# Nanobody variants against a putative restriction endonuclease domain protein

The target is a putative restriction endonuclease domain-containing protein from Streptomycetaceae. The site consists mostly of β-strands and their connecting loops, and the binder is a 118-residue nanobody. Every structure and binding outcome here is computed, with nothing measured.

Target sequence: MSEEQDAGSAWDALEGVRIPRGYQVEITAGKIIMTPRTAEQPGVVRGAEQQVREQLAGHGTVLSGVVVDFASPQYGYAPDLALVAPGARRNARQRFEARDLEAVLEVVPRSRQDDDFVRKQRYLAASGIPLYVVVDPAAAVCTVHSHPLQGGTYREAERVPFGNDLFLPLPGRTLVLRTDDFPAGPPTPGAGPGAGRGIVDG

Starting nanobody: EVQLVESGGGVVQPGGSLRLSCAASGFTSDPDVMAWYRQAAGIERELIASIRDDGSTSYVDSVKGRFTISRDNSENTMYLQMNSLRAEDTGLYYCARMERLDGANLYWGQGTLVTVSS

This is the structural model for those sequences.
Amino acid sequence: MSEEQDAGSAWDALEGVRIPRGYQVEITAGKIIMTPRTAEQPGVVRGAEQQVREQLAGHGTVLSGVVVDFASPQYGYAPDLALVAPGARRNARQRFEARDLEAVLEVVPRSRQDDDFVRKQRYLAASGIPLYVVVDPAAAVCTVHSHPLQGGTYREAERVPFGNDLFLPLPGRTLVLRTDDFPAGPPTPGAGPGAGRGIVDG
Amino acid sequence: EVQLVESGGGVVQPGGSLRLSCAASGFTSDPDVMAWYRQAAGIERELIASIRDDGSTSYVDSVKGRFTISRDNSENTMYLQMNSLRAEDTGLYYCARMERLDGANLYWGQGTLVTVSS
Repeated sequence: MSEEQDAGSAWDALEGVRIPRGYQVEITAGKIIMTPRTAEQPGVVRGAEQQVREQLAGHGTVLSGVVVDFASPQYGYAPDLALVAPGARRNARQRFEARDLEAVLEVVPRSRQDDDFVRKQRYLAASGIPLYVVVDPAAAVCTVHSHPLQGGTYREAERVPFGNDLFLPLPGRTLVLRTDDFPAGPPTPGAGPGAGRGIVDG
Repeated sequence: EVQLVESGGGVVQPGGSLRLSCAASGFTSDPDVMAWYRQAAGIERELIASIRDDGSTSYVDSVKGRFTISRDNSENTMYLQMNSLRAEDTGLYYCARMERLDGANLYWGQGTLVTVSS
């Protein structure tokens, strides 16, 4: 039995499954991954969403925690915040396609692994999404990834410490988000040194 | 054609000073935001200072008190005064310019190299 026949809509695997509140959901290779959101995530998302909506002034759709369809039948993801290109329409499943997104913002947990970043980057960049913004409350920094390549990476990245303006250069417009009020978390134990960026003990 | 050109980089001893300039040409309106980024070898560019159209400024902690961003709209030029330079300030310095109301217009210069060494 081929994984591809029913996994053509990765989200069909969630029919009848309740997602606990406060979890981010990702589907990869037939697995459902549920990751608890950090305590800082709601404050970051509310602050970013409010500013994006004000600056877009109705020219585009903003999604918060909403499932998105990818071309790959093996992958599904619900970004913390997603900006849909003006004029894009929902597909027959009443969802937006990843290729119609202009930006994705993700608030990462204290213990985010490099494999999680590489996997998400692969599908987001391969979908041609111009911006992938990673907000790390533990490090108190945003990283803006841009210029997606077909190989599944972003060519450029810029770091913006909290408290400074976060520039989001969308097609046809640039948004400027203030990060003064983004909540910062405690530093992740073991981050940066030779222990890697893996899940921390305790 | 729009262009940003940085100048003023060079080699300086620790504790020294440099003044960087970013000259803009071909733009049809005043910038909403201008900023300086720094790229050390092997890592991503990092925002270090910004200035908005109302004159308000923002700095990262590692340069606060040592660096001053300013601009002269009559000469269409932004500056970065860097004092008390340290070895960790070594890097390629880029200016960036945003014209928010005119679309997705975040423009970059080509960078000017600052080396702080004995």

Numbering is sequential along each chain, not by an antibody scheme. At the start, the binder's framework residues Arg45 and Leu47 form backbone hydrogen bonds with target Arg159. In CDR2, Arg52 makes a salt bridge with target Asp165, while Val33 in CDR1 and Met98 in CDR3 rest against target Phe167. Each step mutates the parent, the best design so far.

## Step 1: Positions 98, 100 and 103

Given isoleucine in place of both Met98 and Arg100, and tyrosine in place of Gly103, this CDR3 variant is expected to fall short of the parent in binding. Met98 covers target Phe167, Thr174 and Val176, while the other two only graze the site. The variant has no reliable pose, so the cause stays open.

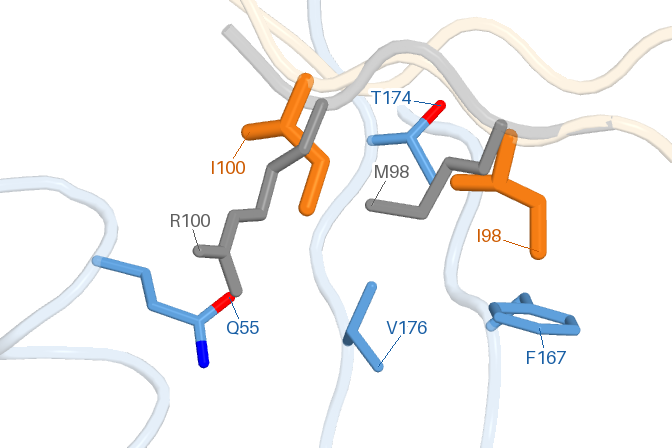
Ile98 and Ile100 on the parent's pose near target Phe167, Thr174 and Val176, with old side chains gray, new ones orange and target residues blue. Dashes in these pictures mark polar contacts in a single prediction; the discussion ignores those that don't recur across predictions.

## Step 2: Position 104

With tyrosine in place of Ala104, the nanobody is predicted to bind more loosely. The alanine sits against target Gly172 and Arg173. No dependable complex emerges, perhaps because an aromatic ring is too bulky for that spot.

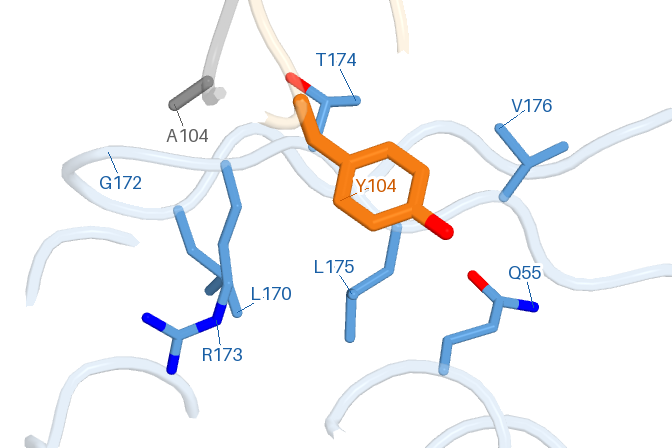
Tyr104 on the parent's pose near target Gly172, Arg173 and Thr174.

## Step 3: Positions 98, 105 and 106

Modelled with the target, a variant with asparagine in place of Met98, leucine in place of Asn105 and tyrosine in place of Leu106 seems a weaker binder. Its placement is uncertain. Disturbing the nonpolar contacts of Met98 with target Phe167 and of Leu106 with target Pro169 may contribute, though no mutation is isolated.

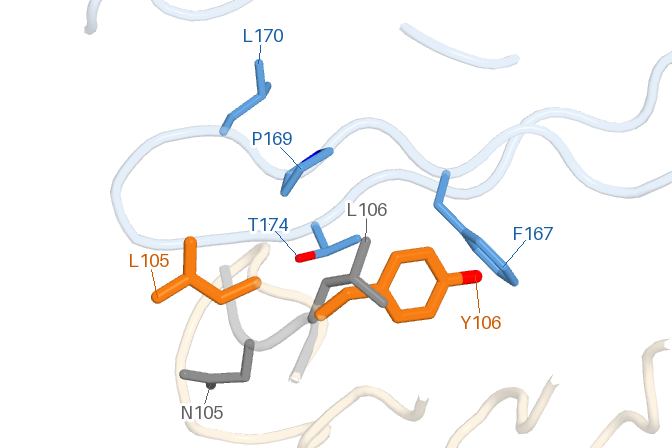
Leu105 and Tyr106 on the parent's pose near target Phe167, Pro169 and Thr174.

## Step 4: Positions 53 and 103

Per the model, glycine in place of Asp53 with glutamine in place of Gly103 probably boosts affinity. Position 53 in CDR2 has no lasting contact either way, and position 103 trades a light touch on target Gly172 and Arg173 for one on Pro171, which explains little.

The pose shifts, however. Binder Asp32 gains a hydrogen bond to target Thr174 and binder Arg52 reaches target Val176, while binder Arg45 loses its salt bridge to target Glu158. Both mutations carry forward.

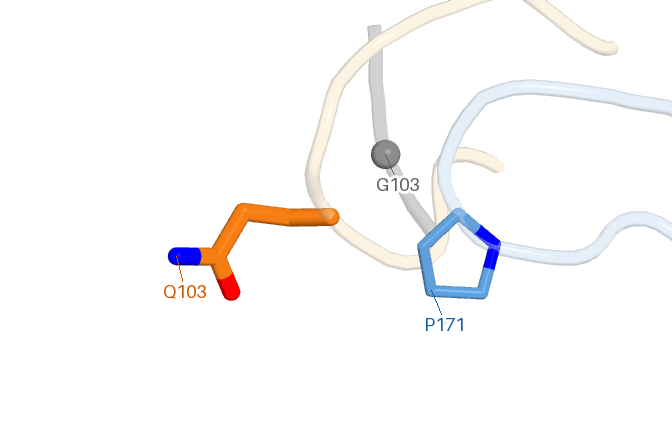
Gln103 near target Pro171, with the parent laid onto the new pose.

## Step 5: Positions 98, 104 and 105

Introduced together, tyrosine in place of Met98, glycine in place of Ala104 and arginine in place of Asn105 are a predicted improvement for binding. The pose shifts again. Tyr98 keeps the contact with target Phe167, trades Pro169 for Thr174 and Val176, and hydrogen-bonds to the Thr174 backbone. Gly104 pairs backbones with target Thr174, where the alanine had no stable contact, and Arg105 merely brushes that residue.

Binder Asp32 lets go of target Thr174, so CDR3 appears to take over this strand, possibly helped by glycine's flexibility. This variant becomes the parent.

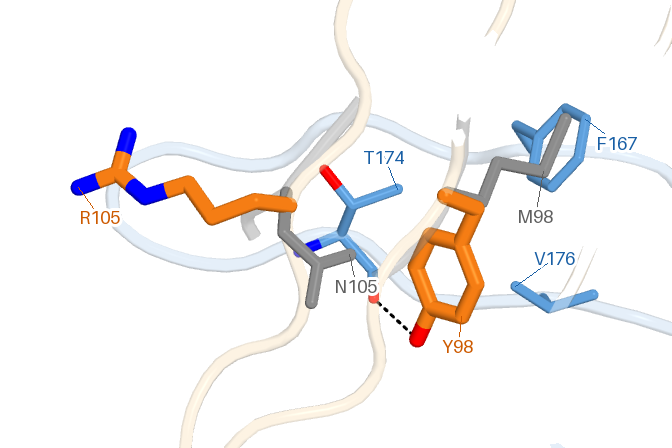
Tyr98 and Arg105 near target Phe167, Thr174 and Val176, with the parent laid onto the new pose.

## Step 6: Positions 58, 104 and 106

Given threonine in place of Ser58, serine in place of Gly104 and valine in place of Leu106, binding is expected to fall far short of the parent's. Ser58 hydrogen-bonds to target Gly163 and Asn164, Gly104 pairs with target Thr174, and Leu106 lies against target Phe167 and Thr174. No convincing pose remains, suggesting that modest changes at these close contacts can be costly together.

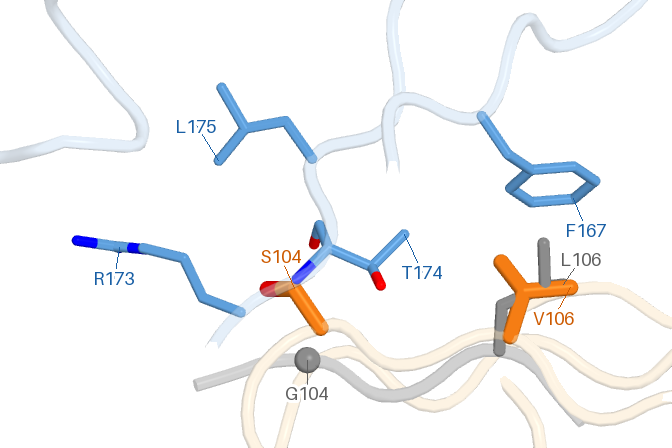
Ser104 and Val106 on the parent's pose near target Phe167 and Thr174.

## Step 7: Positions 99 and 103

With serine in place of Glu99 and glycine in place of Gln103, the nanobody is predicted to bind much more loosely. Position 99 has no stable contact before or after. Gln103 leans on target Arg173 and pairs backbones with target Thr174, whereas glycine does neither. Target Thr174 also loses the hydrogen bond from binder Tyr98 and the packing of binder Leu106, suggesting a wider loosening of CDR3.

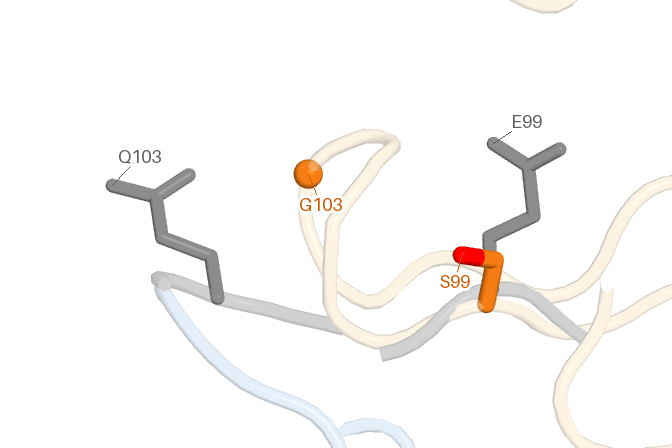
Ser99 and Gly103, with the parent laid onto the new pose and no target residue near enough to draw.

## Step 8: Positions 33, 103 and 106

The modelled variant with tyrosine in place of Val33, serine in place of Gln103 and threonine in place of Leu106 seems a much weaker binder. It cannot be placed with confidence. Val33 and Leu106 both contact target Phe167, so enlarging one and making the other polar may spoil the packing around that ring.

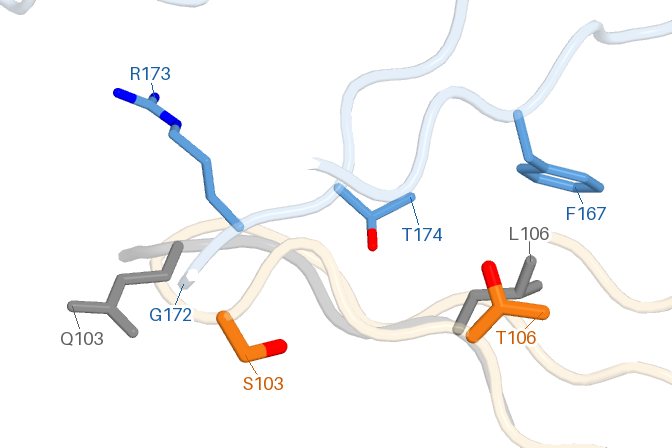
Ser103 and Thr106 on the parent's pose near target Phe167, Arg173 and Thr174.

## Step 9: Positions 50, 52 and 58

Per the model, tryptophan in place of Ser50, aspartate in place of Arg52 and threonine in place of Ser58 probably lower affinity sharply. Arg52 bridges target Asp165 and Asp180, which an aspartate would tend to repel. The nanobody adopts a different pose, without those bridges or the Ser58 hydrogen bonds. Trp50 meets target Gln55, Thr174 and Val176, apparently without compensating.

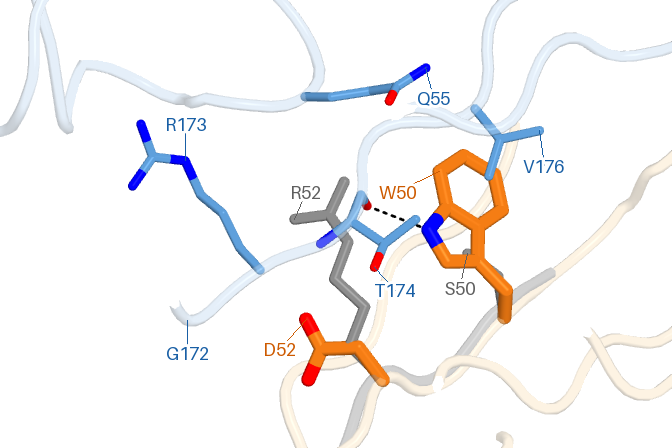
Trp50 and Asp52 near target Gln55, Thr174 and Val176, with the parent laid onto the new pose.

## Step 10: Positions 52, 103 and 105

Introduced together, tyrosine in place of Arg52, aspartate in place of Gln103 and lysine in place of Arg105 are a large predicted setback. No trustworthy pose results. Tyrosine removes a positive charge near target Arg178 but cannot form salt bridges with target Asp165 and Asp180, plausibly part of the cost.

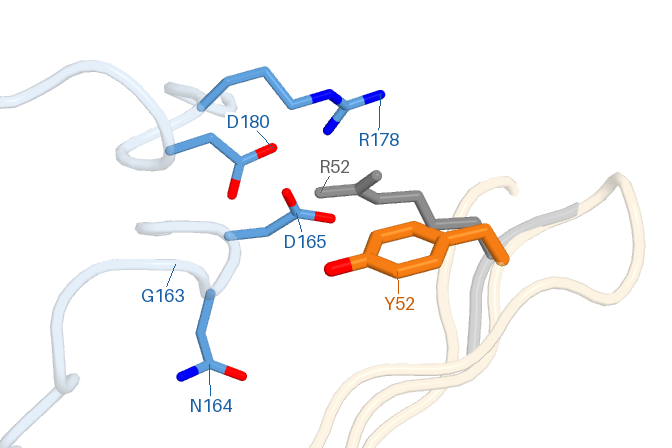
Tyr52 on the parent's pose near target Asp165, Arg178 and Asp180.

## Step 11: Positions 32, 33 and 103

Given serine in place of both Asp32 and Gln103, and tyrosine in place of Val33, the variant is expected to trail the parent by a wide margin. Position 32 has no lasting contact either way, and Tyr33 keeps target Phe167 while adding Asp165. Ser103, though, lacks the backbone bond to target Thr174, and binder Leu106 slips off that threonine. Added contact in CDR1 apparently does not offset the losses in CDR3.

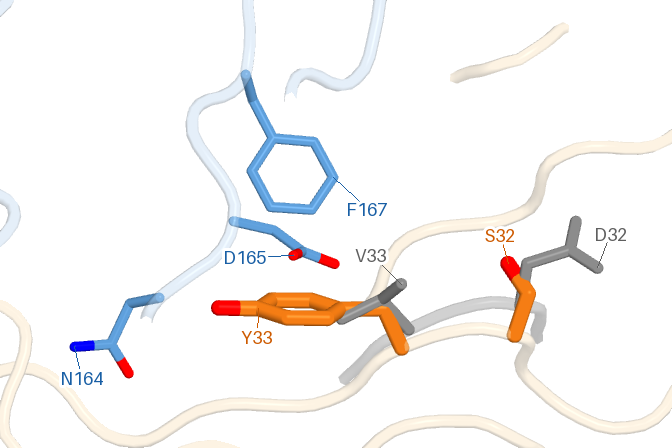
Ser32 and Tyr33 with target Asn164, Asp165 and Phe167.

## Step 12: Positions 52, 103 and 105

With asparagine in place of Arg52, threonine in place of Gln103 and serine in place of Arg105, predicted binding is far looser. The pose is unresolved. Short, neutral asparagine cannot reproduce the salt bridges to target Asp165 and Asp180, although the CDR3 mutations may share the responsibility.

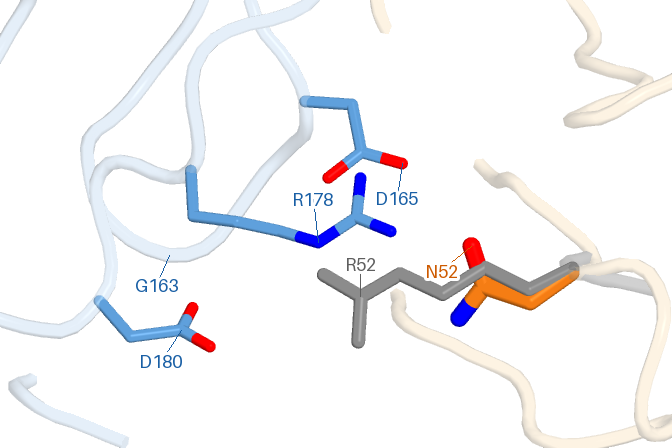
Asn52 on the parent's pose near target Asp165, Arg178 and Asp180.

## Step 13: Position 103

Modelled with glycine in place of Gln103, the variant seems to bind about as well as the parent, which is retained. Packing against target Arg173 and the backbone bond to target Thr174 fade to light touches, while binder Val33 gains contact with target Asp165. The glutamine thus looks dispensable here, implying that the drop in step 7 involves Ser99, alone or combined with Gly103.

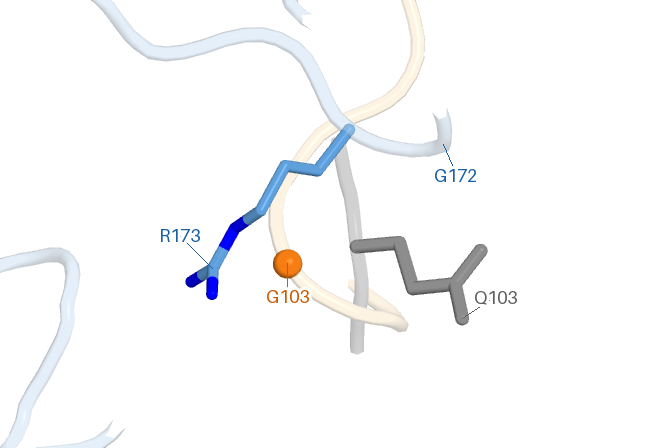
Glycine in place of Gln103, beside target Gly172 and Arg173.

## Step 14: Position 50

Per the model, arginine in place of Ser50 probably lowers affinity greatly. The serine only skims target Asn164, and the variant finds no reliable pose. Although acidic target Asp165 is nearby, there may be too little room for another long, positive side chain beside binder Arg52.

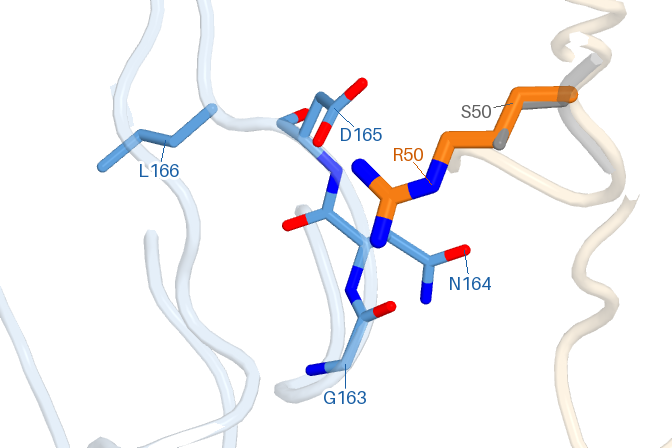
Arg50 on the parent's pose near target Asn164 and Asp165.

## Step 15: Positions 98, 99 and 105

Introduced together, methionine in place of Tyr98, serine in place of Glu99 and asparagine in place of Arg105 are a computed improvement, and all carry forward. Met98 keeps only the packing against target Thr174, Ser99 has no stable contact, and Asn105 stays peripheral.

Elsewhere, binder Val33, Ala35 and Glu46 gain contacts with target Val176, Phe167 and Pro161 respectively, while binder Arg52 loses its bridge to target Asp180. Removing the tyrosine ring may let CDR1 settle closer, though nothing isolates this. Compared with step 7, the effect of Ser99 appears to depend on its neighbours.

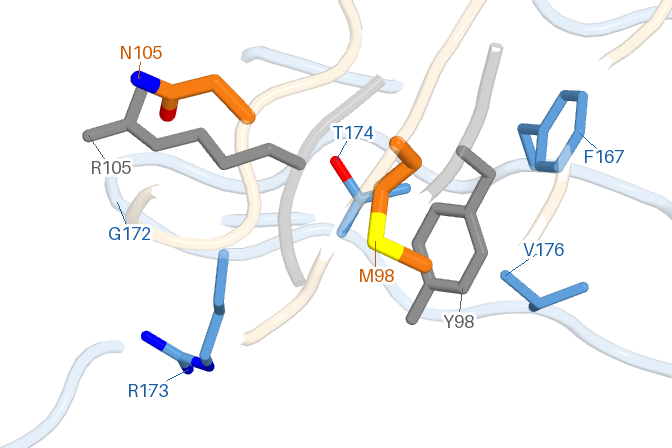
Met98 and Asn105 with target Phe167, Gly172, Thr174 and Val176.

## Step 16: Position 105

With leucine in place of Asn105, the nanobody is predicted to bind more tightly, and it becomes the parent. Where asparagine grazes target Gly172, Arg173 and Thr174, leucine settles against Gly172, and binder Leu106 gains packing against target Thr174. A nonpolar side chain probably seats this part of CDR3 better. In step 3, the accompanying mutations or the different parent may mask that benefit.

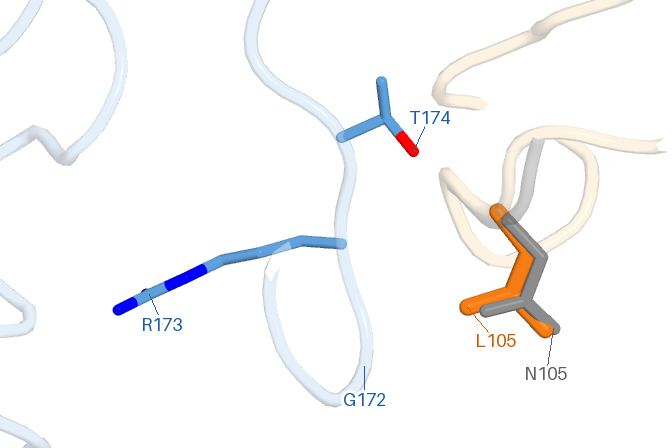
Leucine in place of Asn105, beside target Gly172, Arg173 and Thr174.

## Step 17: Positions 33, 59 and 103

Given tryptophan in place of Val33, leucine in place of Tyr59 and serine in place of Gln103, the variant is expected to bind far less well than the parent. In a different pose, position 33 leaves target Phe167 and Val176 for Ala138 and the stretch from Ala184 to Pro187. Positions 59 and 103 lose their faint contacts. Tryptophan may be too large for the valine's space.

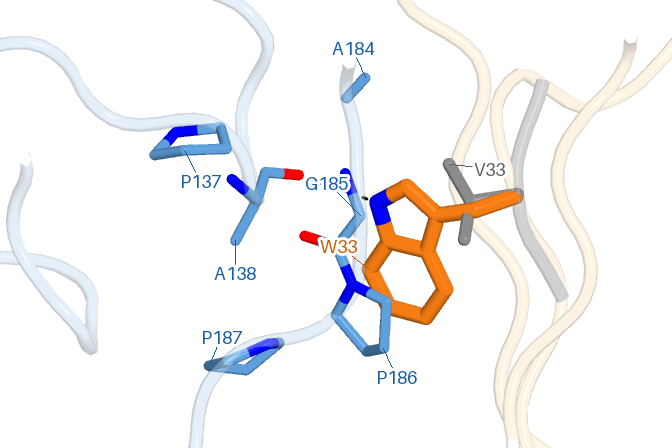
Trp33 near target Ala138, Gly185 and Pro186, with the parent laid onto the new pose.

## Step 18: Positions 35, 59 and 103

The modelled variant with tryptophan in place of Ala35, isoleucine in place of Tyr59 and asparagine in place of Gln103 seems a much weaker binder. Its pose is undetermined. Ala35 lies directly against target Phe167 while the other two make only glancing contact, so crowding by tryptophan is a plausible cause.

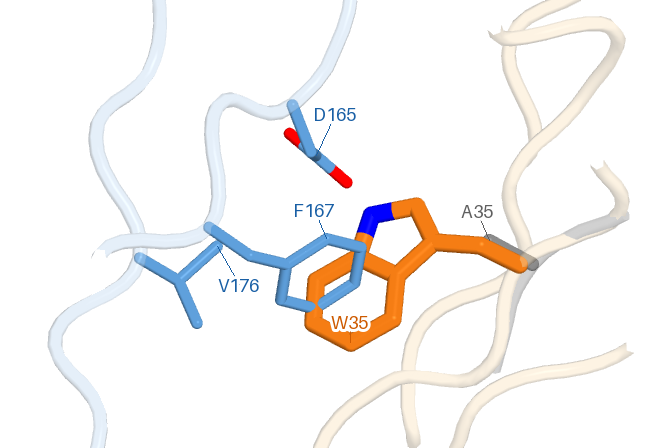
Trp35 on the parent's pose near target Asp165, Phe167 and Val176.

## The resulting design

The step 16 variant ranks best overall, with a confidently modelled interface and far better predicted binding than the start. It differs from the start by Gly53, Ser99, Gln103, Gly104 and Leu105.

Final sequence: EVQLVESGGGVVQPGGSLRLSCAASGFTSDPDVMAWYRQAAGIERELIASIRGDGSTSYVDSVKGRFTISRDNSENTMYLQMNSLRAEDTGLYYCARMSRLDQGLLYWGQGTLVTVSS

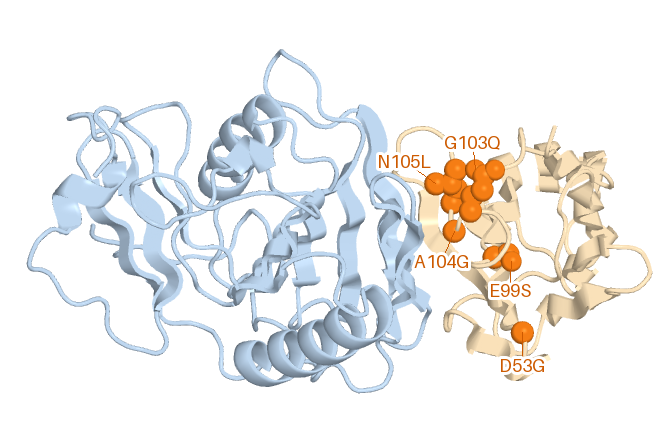
The whole final complex, with the target pale blue, the binder pale orange and side chains that differ from the start as orange spheres.

## What this target wants from a binder

The predictions favor backbone pairing at two places: binder Arg45 and Leu47 with target Arg159, and binder Gly104 with target Thr174. Framework Tyr37, Arg45 and Trp108 also surround target Glu158, though none of these framework positions is varied.

Around target Phe167, they favor compact nonpolar side chains at binder positions 33 and 35, with leucine at 106. Binder Met98 and Leu105 extend the packing to target Thr174 and Gly172, and Leu105 is the only gain isolated by a single mutation. The polar patch suits a positive binder Arg52 against target Asp165, with small Ser50 and Ser58 hydrogen-bonding to target Asp165 and Asn164 respectively.

The predictions disfavor tyrosine at binder position 104 and arginine at 50, each tested alone. Bulky aromatics at 33, 35 or 50 and replacements of Arg52, Ser58 or Leu106 also look worth avoiding, although that evidence comes only from combined mutations.